Designing a minibinder for a Streptomyces proteinase inhibitor

Our target is an SSI family serine proteinase inhibitor from Streptomyces: MSIRYARAARSVPFLATTAAALAISMATPAMAAAPPGPSADLGILVFHGDDIRQYGLECAPDGGSHPDAGTACDQLRKVDGNLLTLRPGSHPACQKPETDPVDVEIMGRWNGMITVFNERYPNPKCAEVSAGLVVPVH

We start from this 66-residue minibinder: QRYLILKNDDAFEELYKYYIKRIREFKKRNPGISPEDFSEYRRTVFKEPFKYVLDNDDDDDDDDEQ

Predicted structure:
Amino acid sequence: MSIRYARAARSVPFLATTAAALAISMATPAMAAAPPGPSADLGILVFHGDDIRQYGLECAPDGGSHPDAGTACDQLRKVDGNLLTLRPGSHPACQKPETDPVDVEIMGRWNGMITVFNERYPNPKCAEVSAGLVVPVH
Amino acid sequence: QRYLILKNDDAFEELYKYYIKRIREFKKRNPGISPEDFSEYRRTVFKEPFKYVLDNDDDDDDDDEQ
Repeated sequence: MSIRYARAARSVPFLATTAAALAISMATPAMAAAPPGPSADLGILVFHGDDIRQYGLECAPDGGSHPDAGTACDQLRKVDGNLLTLRPGSHPACQKPETDPVDVEIMGRWNGMITVFNERYPNPKCAEVSAGLVVPVH
Repeated sequence: QRYLILKNDDAFEELYKYYIKRIREFKKRNPGISPEDFSEYRRTVFKEPFKYVLDNDDDDDDDDEQ
């Protein structure tokens, strides 16, 4: 049953649209403009209680299913994709007992490099103050 | 298979999809699992397919430290 059904359907008649790209390709080399910064394609998973939330974050260009990719990518650009900066710090919310834990996992690429992150926060407030610009904790 | 995972973009995407599928199926079969137990399961599943992403030292564990 694993036959070629999908193959015949997606022979991409869209590539026929490449003719349109040809006709307009006199456009400026805008694609050669200075790159907007390091590219990224990150999968973000948030575990809280019984919920598993999943977001995709793209940078350069900023997008994906992340609710505020621009802010998230701006923060990551400030730290050059160093996800360890999202760890719990000294904020008082992070010094409380682990009574309402939030687990965060991030996996993907930043600037062509595979990157991974796995962290537990003792509560949502700690997750928010530590990682909330990048990780939607709600 | 180990080195291919680190060098192949398509393999990474497939492993990520597989990881998500495994953990969601496990959560369905284990409703009410504690956060600690679920986290331990995810670490186990994550280590197997992503071992070379997290740790390039792929030796036969001779009980050196972590």

All structures and binding effects here are computed rather than measured, and may be mistaken.

Our first step makes the binder replacements Asp9→Asn, Lys27→Gln, Phe38→Leu and Ser39→Lys. Asp9 and Lys27 form salt bridges with the target's Arg109 and Asp50, respectively, Phe38 rests on its Phe47 and Ile52, and Ser39 hardly reaches it. The variant is predicted to bind far worse, with no reliable placement. Giving up charge pairs and an aromatic ring together may be the cause.

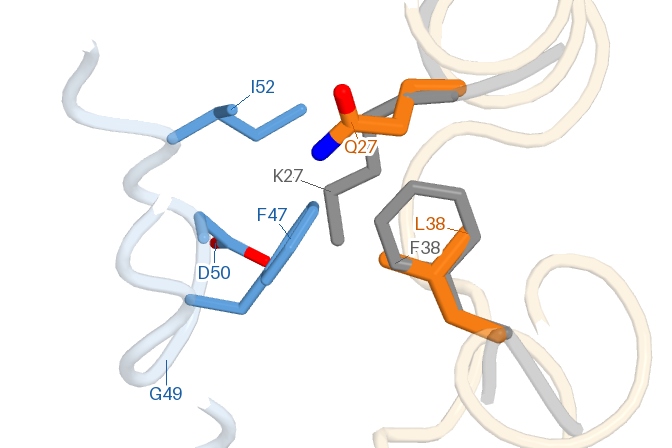
Lys27→Gln and Phe38→Leu overlaid on the earlier pose near target Phe47, Asp50 and Ile52, with old side chains gray, new ones orange and target residues blue. The close-ups each come from a single predicted structure, whose polar contacts are dashed; the text goes by what most predictions agree on, which may be fewer bonds.

The starting design is still the parent, our best so far. We try Phe46→Arg in the second helix, where the ring lies against target Met107 and Val116. Predicted affinity rises, and this becomes the parent. Arg46 keeps the Met107 contact and adds a salt bridge to target Glu105. Arginine probably suits this spot because its long stem can cover methionine while its charged tip reaches the acid.

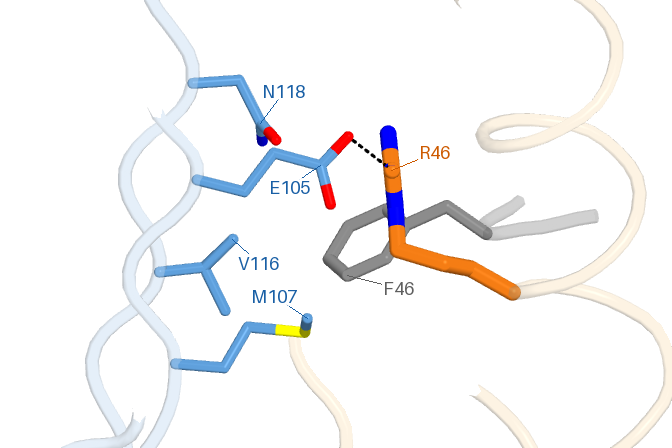
Phe46→Arg beside target Glu105, Met107 and Val116.

Next come Leu4→Met, Ile20→Ala and Glu36→Trp. Leu4 has no steady partner, Ile20 in the first helix covers target Leu45, and Glu36 grazes target Arg120. The modelled interaction gets much weaker, and we keep the parent. No dependable pose emerges, though alanine may be too short to cover the leucine.

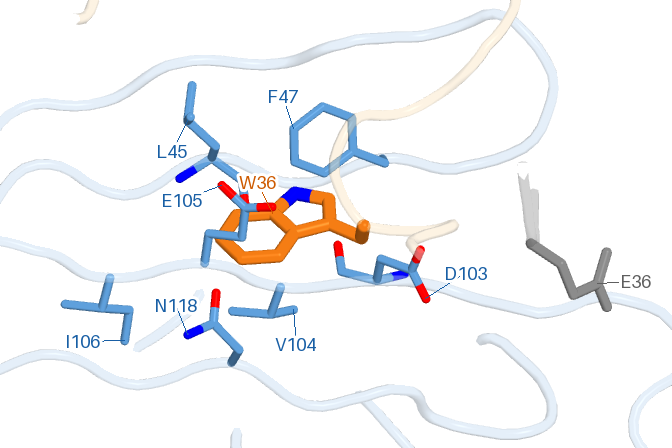
Glu36→Trp overlaid on the parent's pose, with target Phe47, Asp103 and Glu105.

Now consider Tyr16→His, Arg42→Tyr and Arg46→Trp. Tyr16 lies over target Gly43 and Met107. Both arginines pair with target Glu105, and Arg42 also with target Asp103. This set is expected to hurt badly, and we drop it. The binder has no clear position, plausibly because aromatic rings cannot supply the positive charge that matches this acidic patch.

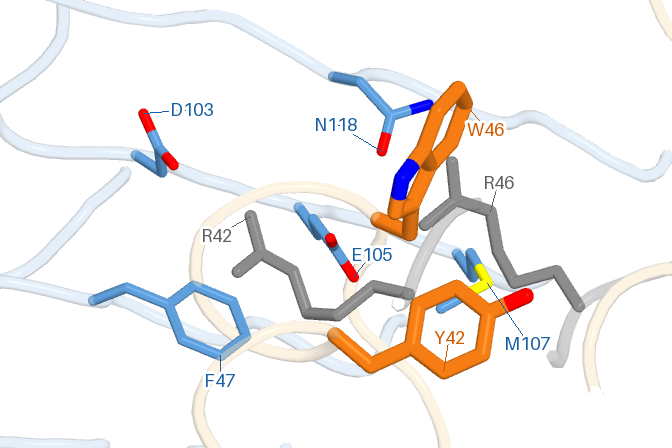
Arg46→Trp and Arg42→Tyr on the parent's pose, near target Asp103, Glu105 and Met107.

The next step combines Arg24→Trp, Glu36→Trp, Phe38→Val and Arg42→Met. Arg24 and Phe38 touch target Ile52, Phe38 and Arg42 touch target Phe47, and Glu36 sits at the fringe. Predicted affinity falls sharply, so the parent stays. Without a trustworthy pose we can only infer why: valine offers less surface than phenylalanine, and methionine cannot keep the salt bridges of Arg42.

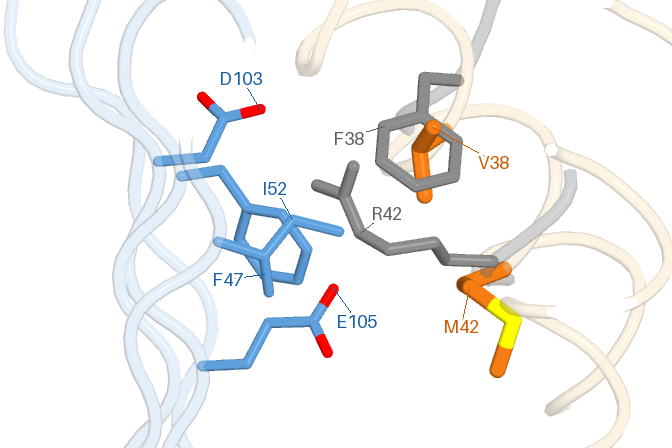
Arg42→Met and Phe38→Val on the parent's pose, near target Phe47, Ile52, Asp103 and Glu105.

We turn to Gln1→Ser, Arg2→Gly, Asp9→Ser and Pro35→Ser. The first two residues make no lasting contact, and Asp9 pairs with target Arg109. Pro35, in the second helix, leans on target Pro101 and hydrogen-bonds through its backbone to target Arg120. The result is predicted to bind better, and we carry all four forward. In a shifted pose, Ser35 keeps that backbone bond and adds a side-chain bond to Arg120, while Ser9 only brushes Arg109. The hydroxyl of Ser35 may contribute, but we cannot separate it from the other replacements.

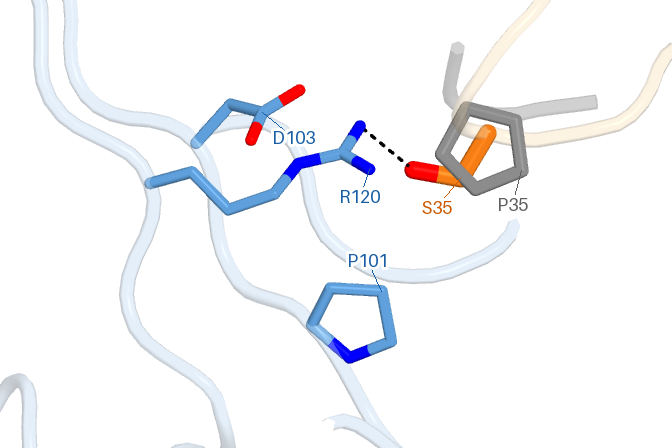
Pro35→Ser with target Pro101, Asp103 and Arg120.

Then we try Tyr3→Gln, in the binder's strand, where tyrosine has no steady hold on the target. Predicted affinity is about unchanged, and the parent remains. The pose moves and binder Arg24 gains a hydrogen bond to target Gln54, but Gln3 finds no partner, which may be why so little follows.

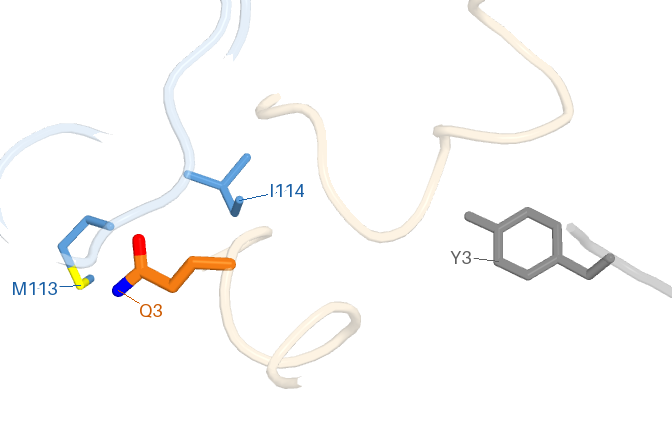
Tyr3→Gln near target Met113 and Ile114, with the old binder overlaid on the new pose.

Now Tyr3→Gln comes with Leu4→Tyr and Lys7→Pro. None of the old residues, in the strand and the loop after it, engages the target consistently. The modelled interaction gets stronger, giving us a new parent.

The pose shifts, and Gln3 hydrogen-bonds to the target's Thr115 and the backbone of its Gly81 and Leu83, while nestling against its Leu83 and Leu84. The backbone of Tyr4 bonds to target Thr115 and Val116, binder Gly2 pairs with the backbone of target Asn118, and binder Ser1 bonds to target Asn118 and Glu119. The binder's strand has thus paired with a target strand, which likely explains the gain. Since Gln3 alone made little difference, Tyr4, Pro7 or both appear necessary. Pro7 only skims the target, but might stiffen the loop.

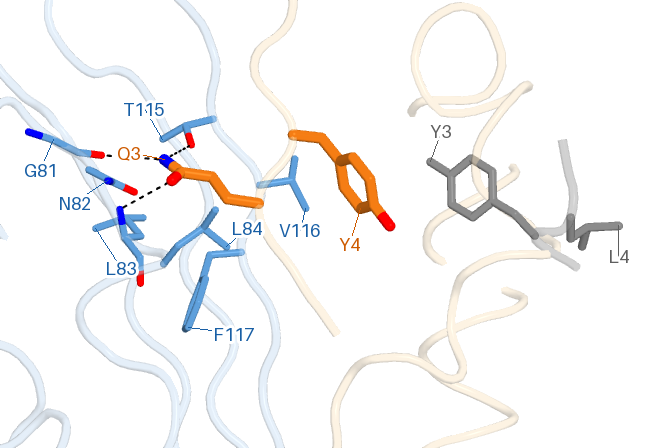
Tyr3→Gln and Leu4→Tyr by target Gly81, Leu83, Thr115 and Val116, with the old binder overlaid on the new pose.

From here we make Leu6→Phe, Phe12→Val and Arg42→Phe. Leu6 and Phe12 both touch target Ile114, Phe12 also covers target Met107 and Gly108, and Arg42 bridges target Asp103 and Glu105. Binding is predicted to be far worse, and we discard the set. No convincing pose remains. Lost charge at position 42 is again a suspect, as is the smaller side chain at 12.

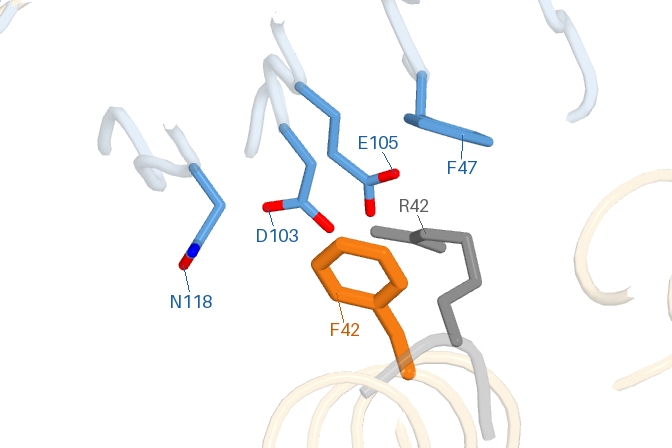
Arg42→Phe on the parent's pose, near target Phe47, Asp103 and Glu105.

Take Ser9→Asp, Arg24→His and Asp63→Gly. The backbone of Ser9 bonds to target Arg109, Arg24 touches target Ile52 and bonds to target Gln54, and Asp63 is free in the tail. Predicted affinity falls, and the parent stands. Asp9 restores a salt bridge to Arg109, but His24 keeps only the Ile52 contact, and binder Ser1 loses its bond to target Glu119. The contacts alone do not settle the cause.

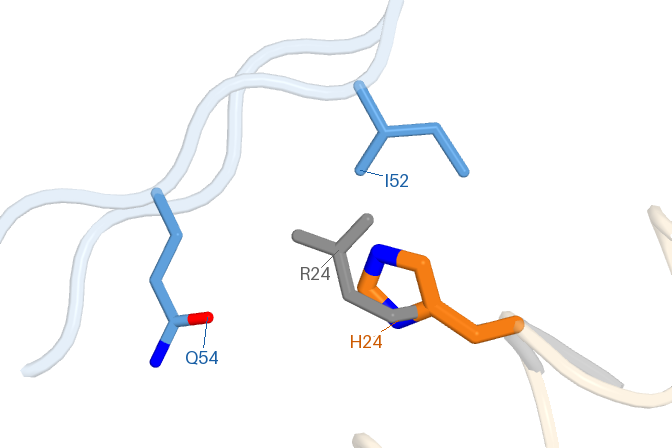
Arg24→His beside target Ile52 and Gln54.

Our next replacements are Ser1→Gln, Pro7→Arg, Glu36→Asp and Asp64→Ile. Ser1 holds target Asn118 and Glu119, Pro7 skims target Met113 and Ile114, Glu36 sits near the like-charged target Glu98, and Asp64 has no partner. The variant is predicted to bind worse and is set aside. Asp36 gains a salt bridge to target Arg120, but the other new residues make no steady contact. The pose shifts, and binder Gly2 and Gln3 lose their bonds to the target's backbone, suggesting a frayed strand.

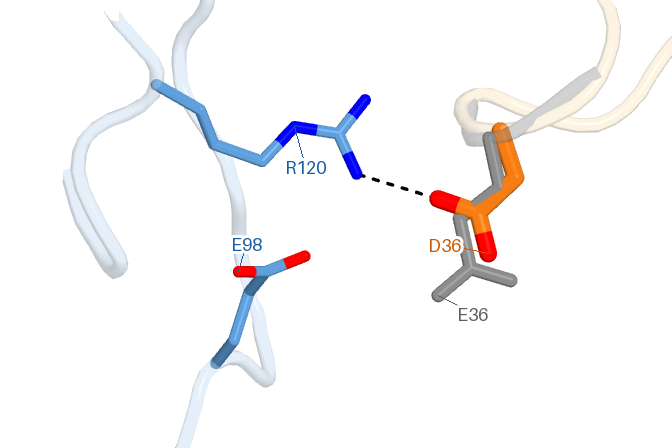
Glu36→Asp with target Glu98 and Arg120.

What about Glu36→Asp alone, shortening the acid near target Glu98? The modelled interaction holds about level, so we retain the parent. Asp36 again pairs with target Arg120 while staying near Glu98. The previous loss therefore probably involved the other replacements, and we see that an added salt bridge need not help.

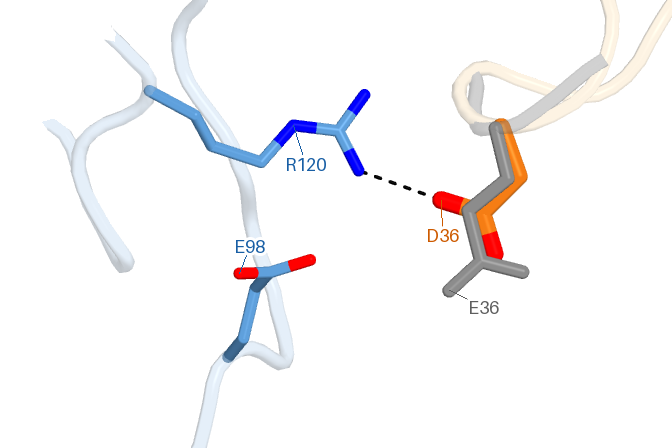
Glu36→Asp as a single replacement, near target Glu98 and Arg120.

We move to Ser1→Asp, Leu6→Phe, Asn8→Thr and Ile20→Leu. The old residues touch the target's Glu119, Ile114, Arg109 and Leu45, respectively. Predicted affinity falls steeply, and none is kept. In the altered pose, Phe6 and Leu20 still find hydrophobic partners, but Asp1 and Thr8 disengage, and binder Gly2 and Gln3 let go of the target's backbone. Repulsion between Asp1 and target Glu119 could be part of the reason.

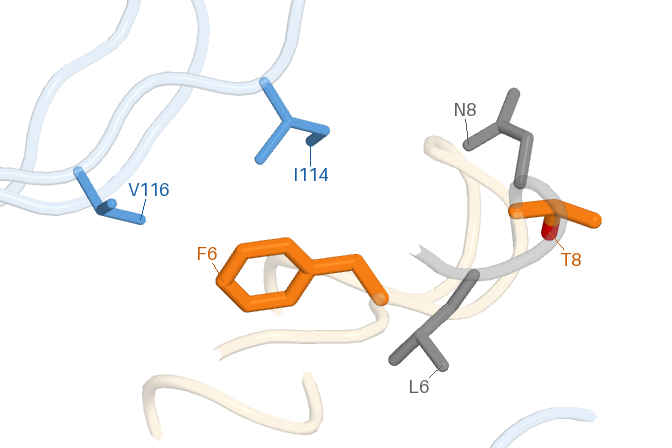
Leu6→Phe and Asn8→Thr near target Ile114 and Val116, with the old binder overlaid on the new pose.

Another step brings Ser1→Asn, Asn8→Glu and Arg24→Phe. The outgoing side chains hydrogen-bond to target Glu119, Arg109 and Gln54, in that order. This is expected neither to help nor to hurt appreciably, and the parent stays. Asn1 rests against target Asn118 and Glu119, Glu8 forms a salt bridge with Arg109, and Phe24 still covers target Ile52. Each position keeps a partner, which may explain the tolerance.

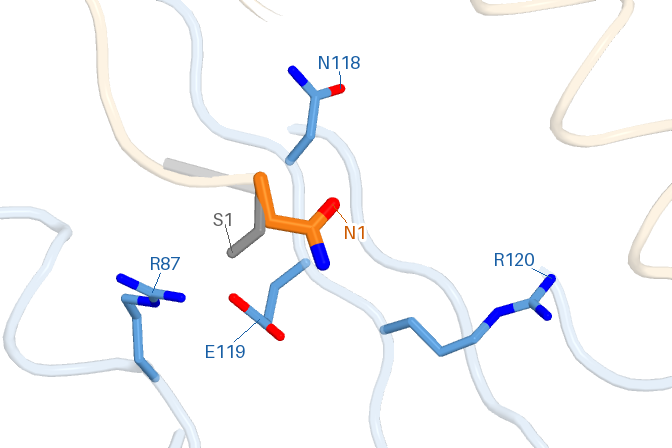
Ser1→Asn with target Arg87, Asn118, Glu119 and Arg120.

Now we try Glu13→Lys, Ile20→Arg, Glu36→Asp and Phe38→Trp. Glu13 pairs with the target's Arg109 close to its Asp41, Glu36 neighbours its Glu98, and Ile20 and Phe38 cover its Leu45, Phe47 and Ile52. The modelled interaction gets far weaker, and we return to the parent. The variant cannot be placed reliably. Perhaps charge and bulk disrupt the hydrophobic patch, or Lys13 repels Arg109.

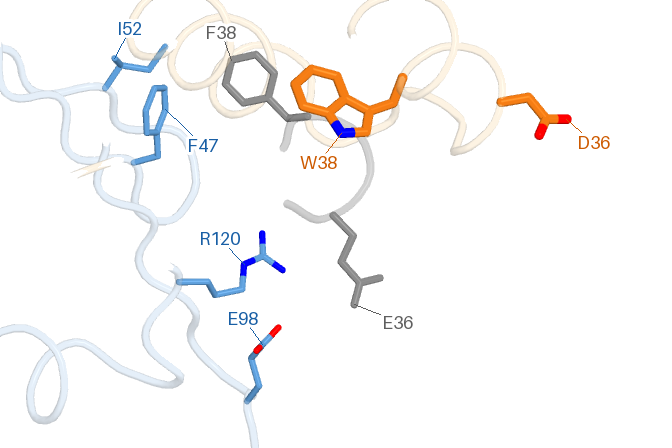
Phe38→Trp and Glu36→Asp on the parent's pose, with target Phe47, Ile52, Glu98 and Arg120.

Consider Ser1→Gln, Gln3→Arg, Asn8→Tyr and Glu65→Gln. Ser1 bonds to target Glu119, Gln3 sits against target Leu83 and Leu84, Asn8 bonds to target Arg109, and Glu65 is unengaged. These replacements are expected to hurt greatly, and we leave them behind. The pose changes, Gln1 and Arg3 have no stable contacts, Tyr8 only grazes the target, and binder Gly2 and Tyr4 lose their backbone pairing. Binder Val53 and Leu54 now touch target Ile114 and Val116. The strand seems to have peeled away, possibly because arginine fits poorly where glutamine sat.

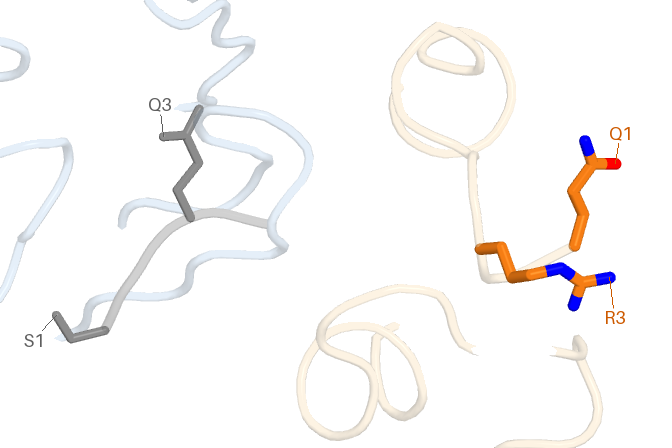
Gln3→Arg and Ser1→Gln, with the old binder overlaid on the new pose and no target residue near enough to draw.

Then come Arg24→Tyr, Ser39→Asp and Asp64→Glu. Arg24 contacts target Ile52 and Gln54, Ser39 lightly touches target Asp103 and Arg120, and Asp64 is free. The variant is predicted to bind much worse and is not adopted. It has no dependable pose. Since phenylalanine was tolerated at position 24, repulsion between Asp39 and target Asp103 is a reasonable guess, though untested alone.

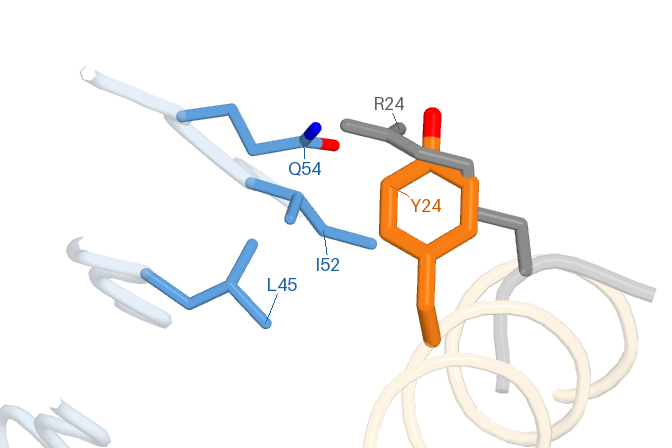
Arg24→Tyr on the parent's pose, near target Leu45, Ile52 and Gln54.

Our best design is therefore the one from the eighth step, predicted to bind far better than the start. It carries Gln1→Ser, Arg2→Gly, Tyr3→Gln, Leu4→Tyr, Lys7→Pro, Asp9→Ser, Pro35→Ser and Phe46→Arg.

Here is its sequence: SGQYILPNSDAFEELYKYYIKRIREFKKRNPGISSEDFSEYRRTVRKEPFKYVLDNDDDDDDDDEQ

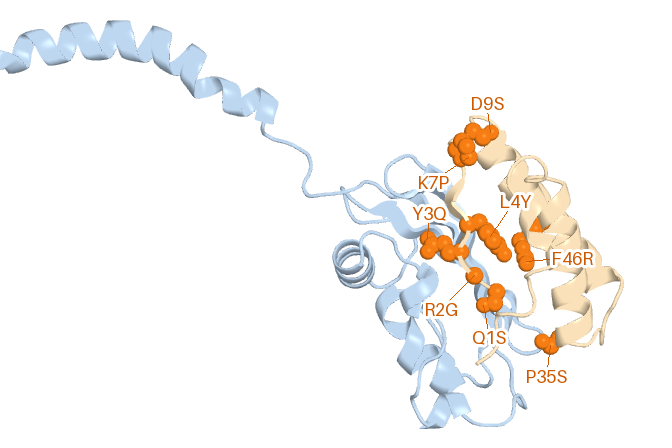
The final complex, with the target pale blue, the binder pale orange and side chains that differ from the start as orange spheres.

So what does this target want? The predictions favor a binder strand paired with the target's backbone from Ile114 to Asn118, with a small, neutral, polar residue at binder position 1 and glutamine at 3, in the company of Gly2, Tyr4 and Pro7. On the binder's helices, they favor aromatic rings at 12, 16 and 38 and an aliphatic side chain at 20, covering target Met107, Ile114, Phe47, Ile52 and Leu45. They also favor arginines at binder positions 42 and 46, facing target Asp103 and Glu105, and polar partners at 8 and 35 for target Arg109 and Arg120.

Of these preferences, only Arg46 shows its predicted benefit in isolation, and the rest are inferred from combinations. With that caution, the predictions argue against shrinking or charging the hydrophobic contacts, removing the positive charge at binder position 42, adding acids beside the target's acids, and any replacement that loosens the paired strand.